A nanobody against an epsin domain, substitution by substitution

We start with a nanobody of 123 residues, sitting across the helices and a neighboring loop of an epsin domain from the Pentapetalae, a group of flowering plants. Every structure and outcome here is a model's prediction, plausible but untested by experiment.

The target sequence is: MEIHGHQKHVPWESYQRAAFEVDDYWRIVEILHQRLSKFDKKNWRVSYKALLLLEHLLTHGPLRISEEFLTDKHVIKETGNFEYIDERGFNWGLSIRKLSERISKLLENETFLKEERARARQLTSWD

The starting nanobody is: QVQLQESGGGLVQAGSSLRLACAATGSRINFHVIGWYRQAPGKQRGMVAIILGETITQYADSVKGRFTISRDNAKNTVYLQMNSLKPEDTATYYCHAERFLIVGGSLVDYEYWGQGTQVTVSS

Modelled complex:
């Protein structure tokens, strides 16, 4: 827990194209730990977005980020037990379970992680 | 400035196929969610198919087995392959993307929509 605020507000324009720059790494890690540890069925979308951002960081961020989230493996797997089908028949619980299973595999299997990171770098472009 | 541009719509007979494309310009292809929605006259806009993160897909029940969403990040493009088209698939199809950032300790959601492309399926 941070005793002093380092940056209270950062305008979104400053991070618009640089959301995963190295100097923001530890702030992002801290916020993700908080969001992953507090799964709430009423606010499941917060956890869902945190999982999506974590998946992106694992494939596009610094290689060492997987070590930061090894302690969250249990919580991530438990998020996959969420069940919710919306009024249009979309199974959000299934999608979140698939996402949690992929993240667990990325965290637990170094070879798979490196392969997925290589694929992601081929797919990322600036123009 | 991020822009999404759909193409590939048109008028076809039932049973035909179409391939919609959504090209993203002005940004990296690191959207956390990207997909297709559709809206028929007199109906609410509904989700058709989405990609969550890199590989996770979901489809509306009405299109499962007939439609396939895919992504070609080398071309910065998302596709919707629509096979065995039915008159019920007639709609304006919209490309949709979301990107998440952490701003001031909050997870902020940025949303983008294309202008839409018309698909009309005749009997």
């Amino acid at each position: 827990m941070e005793i002093h605020g380092h940056q209270k507000h950062v305008p979104w324009e400053s991070y618009q194209r640089a959301a995963f720059e190295v100097d923001d790494y530890w702030r992002i890690v801290e916020i993700l730990h908080q969001r992953l540890s507090k799964f709430d069925k009423k606010n499941w979308r917060v956890s869902y977005k945190a999982l999506l951002l974590l998946e992106h960081l694992l494939t596009h961020g610094p290689l060492r980020i997987s070590e930061e989230f090894l302690t969250d493996k249990h919580v991530i797997k438990e998020t996959g037990n969420f069940e919710y089908i919306d009024e249009r028949g979309f199974n959000w619980g299934l999608s979140i379970r698939k996402l949690s299973e992929r993240i667990s595999k990325l965290l637990e299997n170094e070879t798979f992680l490196k392969e997925e990171r290589a694929r992601a770098r081929q797919l990322t472009s600036w123009d | 400035q991020v822009q999404l541009q759909e193409s590939g719509g048109g008028l076809v007979q039932a049973g035909s196929s179409l391939r919609l494309a959504c090209a993203a310009t002005g940004s990296r292809i690191n959207f956390h969610v990207i997909g297709w929605y559709r809206q028929a006259p007199g109906k609410q806009r509904g989700m058709v198919a989405i990609i969550l993160g890199e590989t996770i897909t979901q489809y509306a029940d009405s299109v499962k087995g007939r439609f396939t969403i895919s992504r070609d990040n080398a071309k910065n493009t998302v596709y919707l392959q629509m096979n065995s088209l039915k008159p019920e698939d007639t709609a304006t199809y919209y490309c949709h993307a979301e990107r998440f950032l952490i701003v001031g300790g909050s997870l902020v959601d940025y949303e983008y929509w294309g202008q839409g492309t018309q698909v009309t399926v005749s009997s």

Numbering runs sequentially along each chain, without an antibody scheme. In the binder's CDR3 loop, Ile102 rests on the target's Ile28, Ile31 and Leu53, while binder Phe100, Leu107 and Asp109 gather around target Lys49. In CDR2, Ile56 lies against target Lys98 and Leu99, and binder Gln58 reaches the target's loop at Phe90 and Asn91. CDR1 leans on target His56. This is our first parent sequence, and a mutant replaces it only by doing better.

Provided N30H+T55W is present, the binder's predicted hold on the target stays about the same. The new His30 hydrogen-bonds to target His56, and the tryptophan lies against target Arg102, which threonine only grazed. But binder Met47 and Ile50 leave target Trp92, so gains and losses may cancel. We keep the parent sequence.

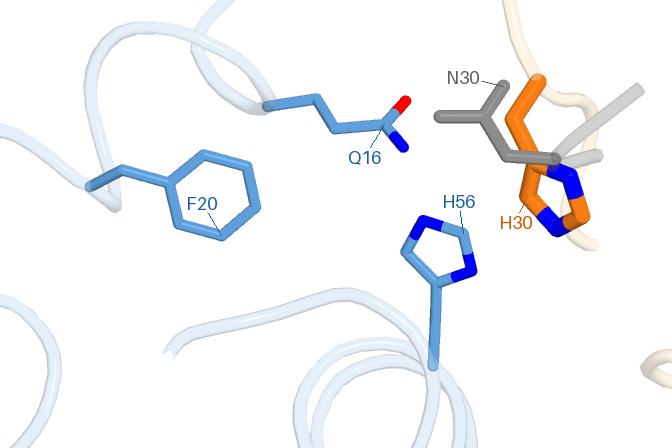
N30H is shown with the old side chain gray, the new one orange, and target Gln16, Phe20 and His56 blue. Dashes in these pictures mark polar contacts in a single prediction; the text follows the consensus of the predictions, so the two can differ.

In our screen, L101A+D109E is predicted to weaken binding. Glutamate preserves the salt bridge to target Lys49, and alanine settles against target Tyr15, which leucine hardly reached. The binder shifts, but these contacts do not explain the loss.

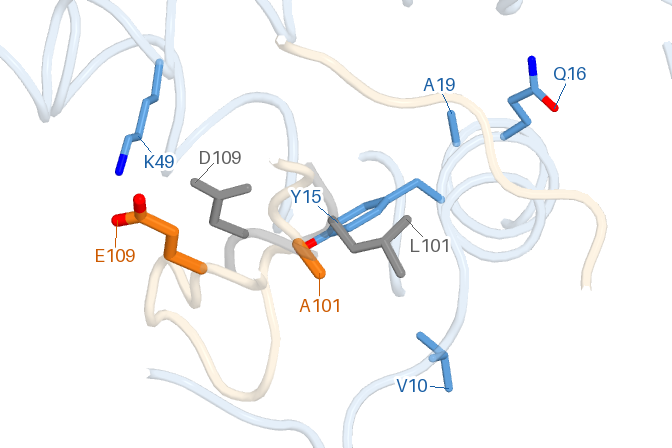
L101A+D109E is shown with target Val10, Tyr15 and Lys49.

The prediction for E54G+F100V puts its effect on binding at about nil. Glycine removes a negative charge beside target Glu55, while valine keeps the phenylalanine's contact with target Lys49 but loses target Leu52. The pose moves, and relief from repulsion perhaps offsets the lost packing. Neither substitution is kept.

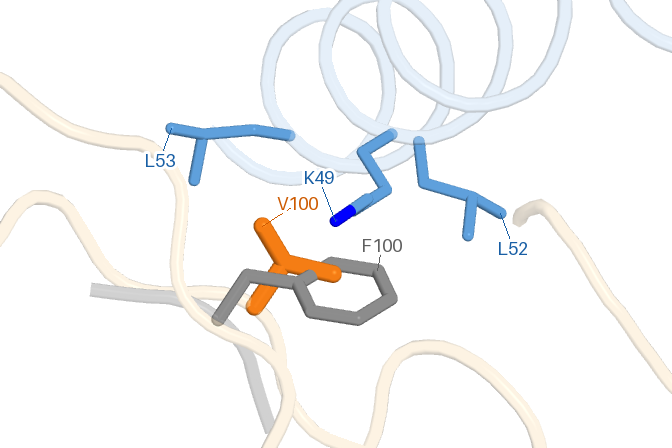
F100V is shown with target Lys49, Leu52 and Leu53.

With V33I+F100W+L107R present, the hold is expected to loosen sharply. The model finds no reliable placement, so we have no new contacts to read. Arginine would bring positive charge toward target Lys49, and the two other enlarged side chains might crowd target Leu52, but we cannot separate their effects.

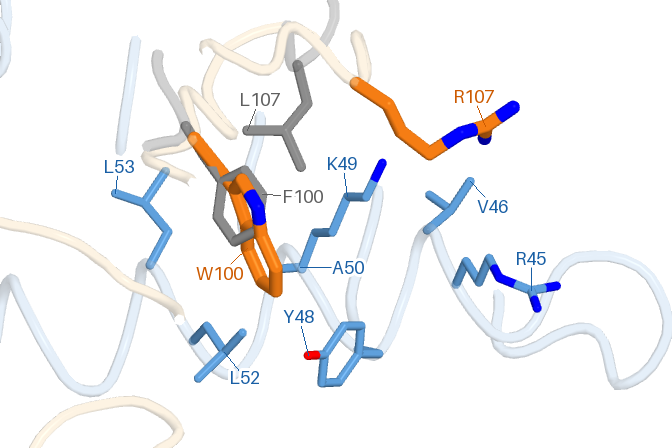
F100W+L107R is laid onto the parent's pose, with target Lys49, Leu52 and Leu53.

L107I is predicted to strengthen binding. Leucine touched only Lys49 on the target, whereas isoleucine also reaches Ala50 and Leu53. The two are the same size, so the different branching probably fits this helix better. This mutant becomes the parent sequence.

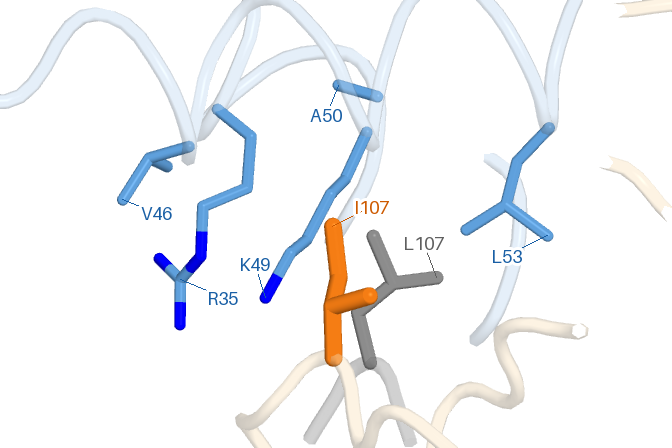
L107I is shown with target Lys49, Ala50 and Leu53.

For H32N+I107F, the computed effect on binding is favorable. Phenylalanine keeps the isoleucine's contacts and adds target Arg35, a side chain that can lie along an aromatic ring. Asparagine largely withdraws from the target's Trp12, Leu52, Leu53 and His56, and binder Asn30 gains a hydrogen bond to target His60. Either substitution could be responsible, and both go forward.

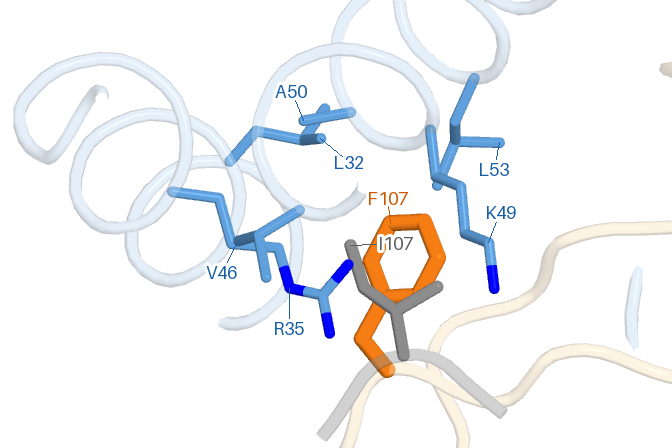
I107F is shown with target Arg35, Lys49, Ala50 and Leu53.

Given F107W+V108Q, the modelled hold is roughly unchanged. Tryptophan covers the same target residues as phenylalanine, and glutamine finds no lasting partner where valine brushed target Gln7. The larger ring seems to add little, and the parent sequence stands.

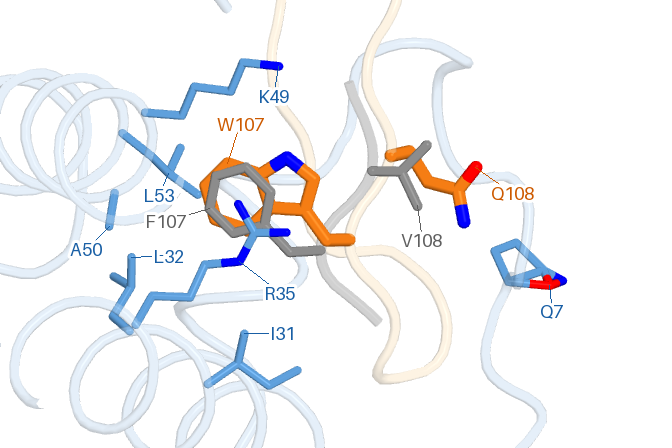
F107W+V108Q is shown with target Gln7, Arg35, Lys49 and Leu53.

Our screen predicts that I56L+F100K+G104S weakens binding greatly, and no convincing pose emerges. In the parent sequence, Phe100 lies on target Lys49 and Leu52, so lysine would trade hydrophobic packing for a meeting of like charges. That is a plausible cause, although the other substitutions may contribute.

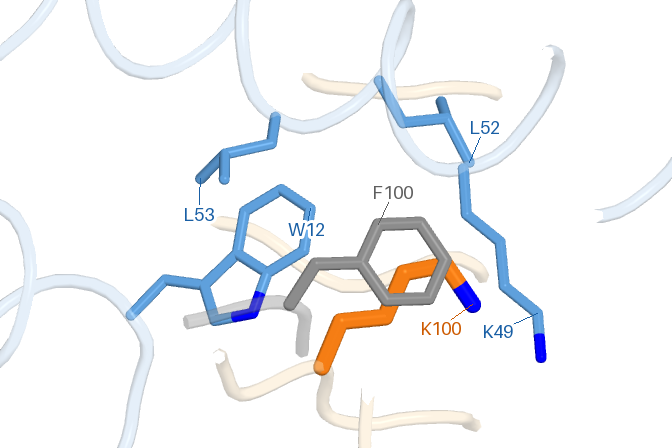
F100K is shown with target Trp12, Lys49, Leu52 and Leu53.

The predicted effect of I29T on binding is unfavorable. The isoleucine had no stable contact with the target, while threonine touches target Trp12. That added contact leaves the decline unexplained.

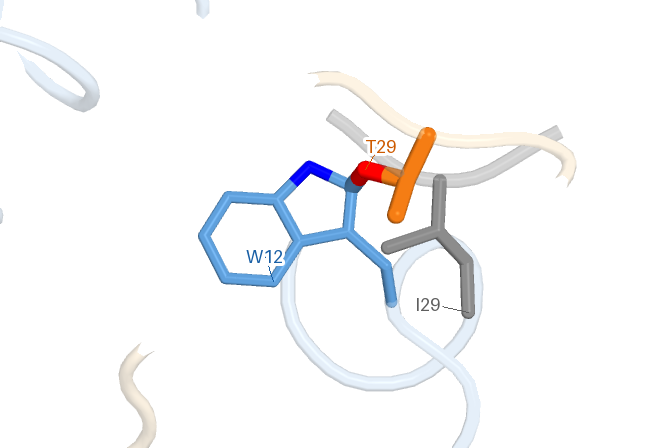
I29T is shown with target Trp12.

Once I102T is present, the predicted hold loosens dramatically. Isoleucine sat in a hydrophobic patch formed by target Ile28, Ile31, Leu32 and Leu53, with its backbone hydrogen-bonded to target Tyr15. Threonine merely rests against that tyrosine, and the binder shifts. A smaller, polar side chain apparently cannot anchor CDR3 in this greasy patch.

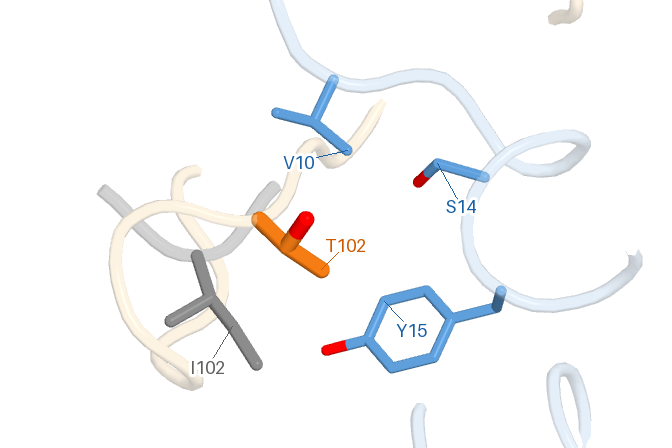
I102T is shown with the old binder laid onto the new pose, near target Val10, Ser14 and Tyr15.

N32F is predicted to weaken binding. The ring presses on target Trp12, Leu52 and Leu53, where asparagine made little contact. The pose shifts, costing the hydrogen bond to target His60 and the packing of binder Met47 and Ile50 on target Trp92. Bulk here may push the rest of the interface out of place.

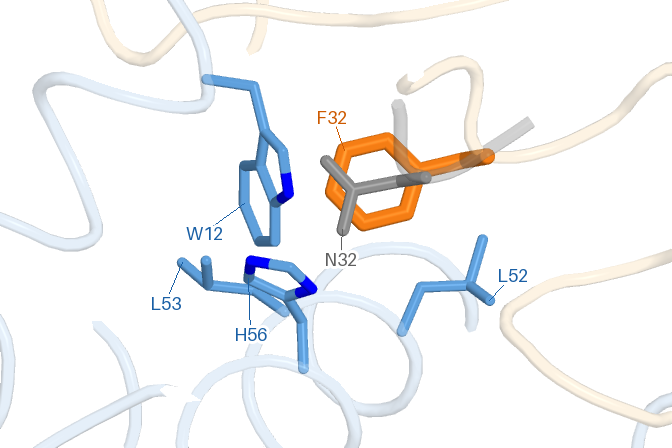
N32F is shown with target Trp12, Leu52, Leu53 and His56.

The computed effect of T55L on binding is strongly unfavorable. Like threonine, leucine only skims target Arg102, and it also brushes Glu116 and Arg119 on the target. The same links to target His60 and Trp92 disappear. Yet the mutant carrying T55W lost that Trp92 packing without penalty, so the contacts do not readily explain so large a drop.

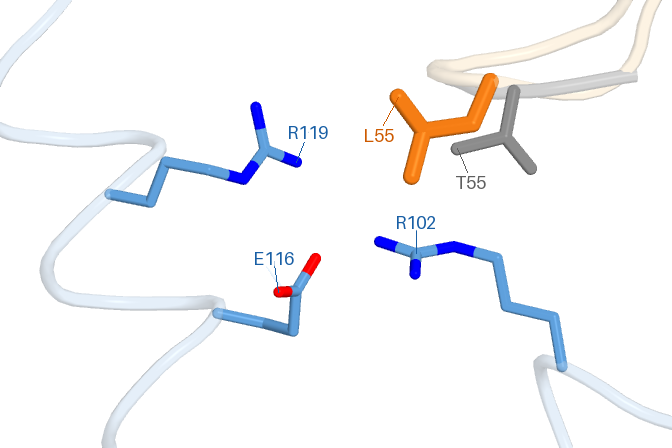
T55L is shown with target Arg102, Glu116 and Arg119.

With L52P in the binder, the hold is expected to loosen greatly. Leucine packed against target Tyr48 and Trp92, whereas proline scarcely reaches the first and loses the second. Proline also restricts the backbone, which may distort CDR2.

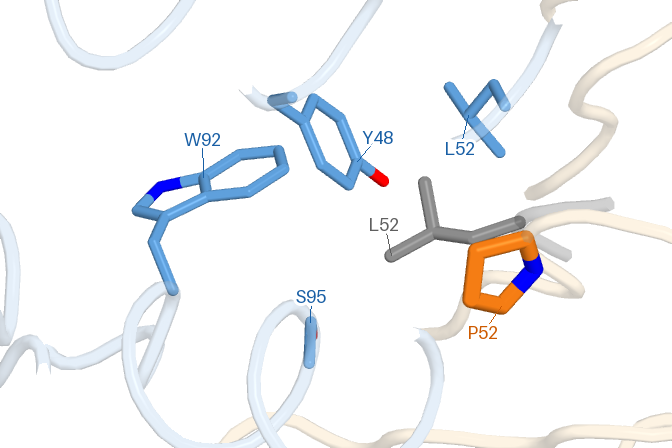
The binder's L52P is shown with target Tyr48, Leu52, Trp92 and Ser95.

In our screen, T55V+Q58N is predicted to strengthen binding. Valine makes fuller contact with target Arg102 than threonine did. Asparagine keeps the hydrogen bonds to target Ser95 and the Asn91 backbone, stays on Phe90, and adds Leu94. The binder's Thr57 backbone also bonds to target Lys98, suggesting that the pair seats CDR2 more snugly. Both join the parent sequence.

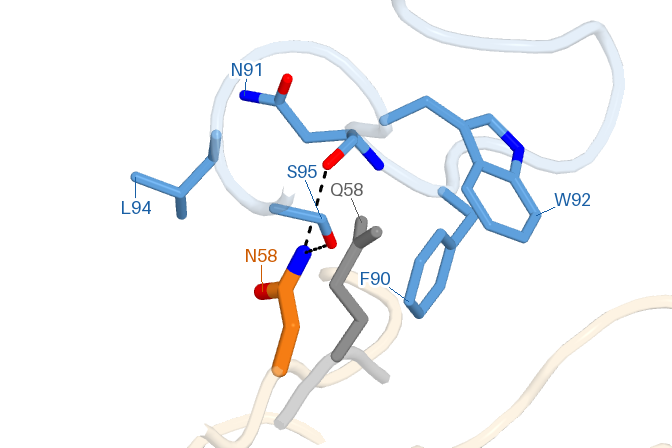
Q58N is shown with target Phe90, Asn91, Leu94 and Ser95.

For I56Y+N58V, the predicted effect on binding is severely unfavorable, and the model cannot place the binder with confidence. Valine cannot make asparagine's side-chain hydrogen bonds, and tyrosine may be too large for isoleucine's seat among target Lys98, Leu99 and Arg102. Either could account for the loss.

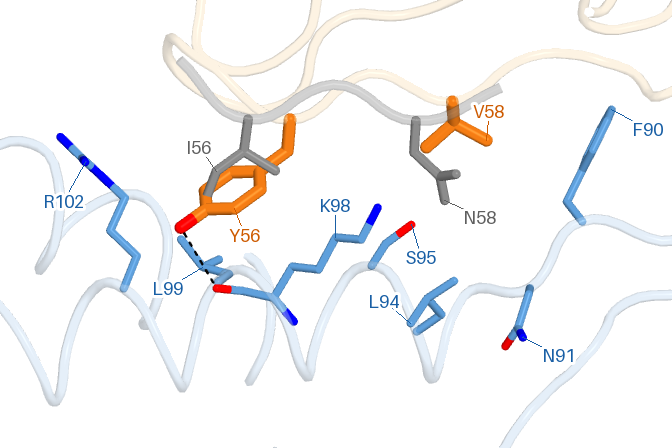
I56Y+N58V is shown with target Asn91, Ser95, Lys98, Leu99 and Arg102.

Provided I29T+V33A+G53A is present, the modelled hold tightens. Binder Ala53 rests on target Glu55, which glycine only grazed. Binder Ala33, like valine before it, hardly meets the target, and Thr29 has no steady partner. Elsewhere, binder Val55 reaches target Arg119, and binder Asp61 forms a backbone hydrogen bond with target Gly89. Since I29T alone was unfavorable earlier, the alanines may supply the benefit, but neither is tested alone. All three are kept.

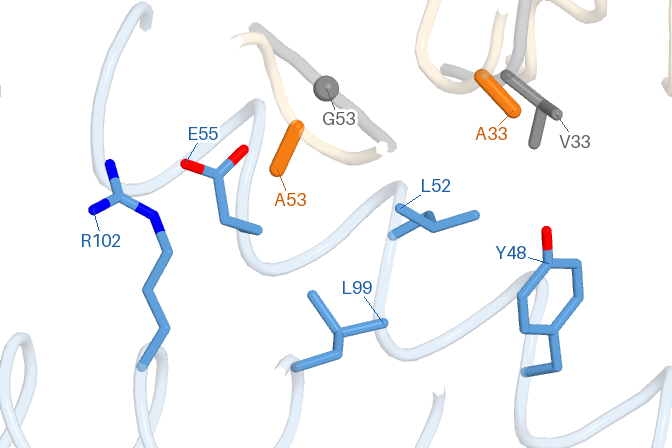
V33A+G53A is shown with target Tyr48, Leu52 and Glu55.

E54Y+N58W+F107W is predicted to weaken binding greatly. In the parent sequence, Glu54 now has a hydrogen bond to target His60 and a salt bridge to target Arg119, and tyrosine gives up both. Binder Trp58 still touches target Phe90 but loses the bonds to Asn91 and Ser95. Binder Trp107 adds target Leu32 and was tolerated in an earlier mutant, so the lost polar contacts are the likelier cause.

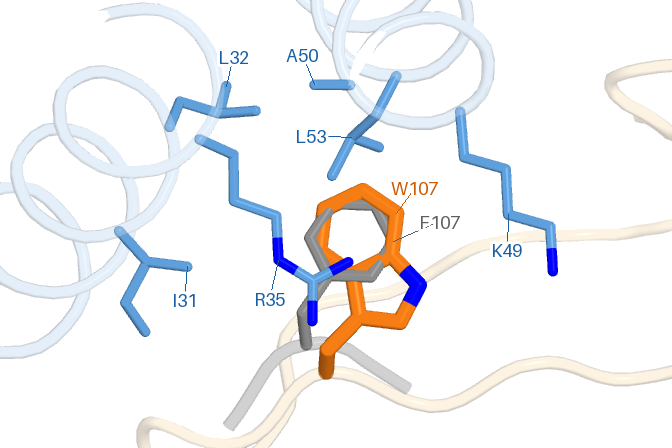
F107W is shown with target Leu32, Arg35, Lys49 and Leu53.

The best design overall therefore carries I29T+H32N+V33A+G53A+T55V+Q58N+L107F, and it is predicted to bind far better than the start.

Its sequence is: QVQLQESGGGLVQAGSSLRLACAATGSRTNFNAIGWYRQAPGKQRGMVAIILAEVITNYADSVKGRFTISRDNAKNTVYLQMNSLKPEDTATYYCHAERFLIVGGSFVDYEYWGQGTQVTVSS

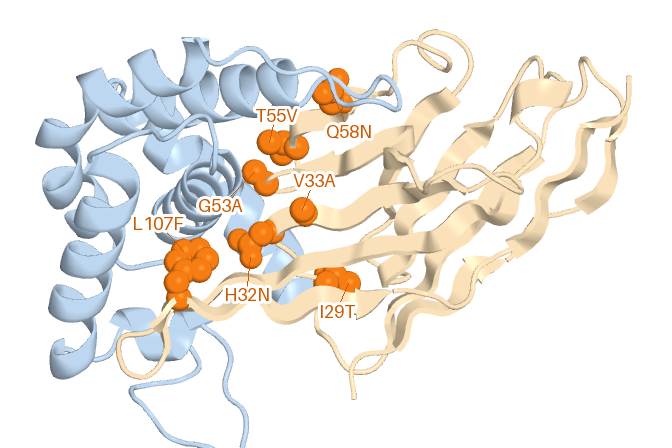
The final complex is shown with the target pale blue, the binder pale orange, and side chains that differ from the start as orange spheres.

So what does this target want? In CDR3, the predictions favor hydrophobic side chains against its helices: isoleucine at 102 in the patch around target Ile28 and Ile31, and phenylalanine at 107 between target Arg35 and Leu53. Beside target Lys49, they favor a nonpolar residue at binder position 100, with Asp109 supplying the opposite charge.

In CDR2, they favor compact packing from Leu52, Ala53, Val55 and Ile56, and a small amide at 58 that bonds to target Asn91 and Ser95. Binder Glu54 pairs with target Arg119 in the final pose, although an earlier mutant did without it.

The predictions argue against a polar residue at binder position 102, proline at 52, leucine at 55 and phenylalanine at 32. Less certainly, because those substitutions came in groups, they also discourage positive charge near target Lys49 and any side chain at binder position 58 that gives up its hydrogen bonds.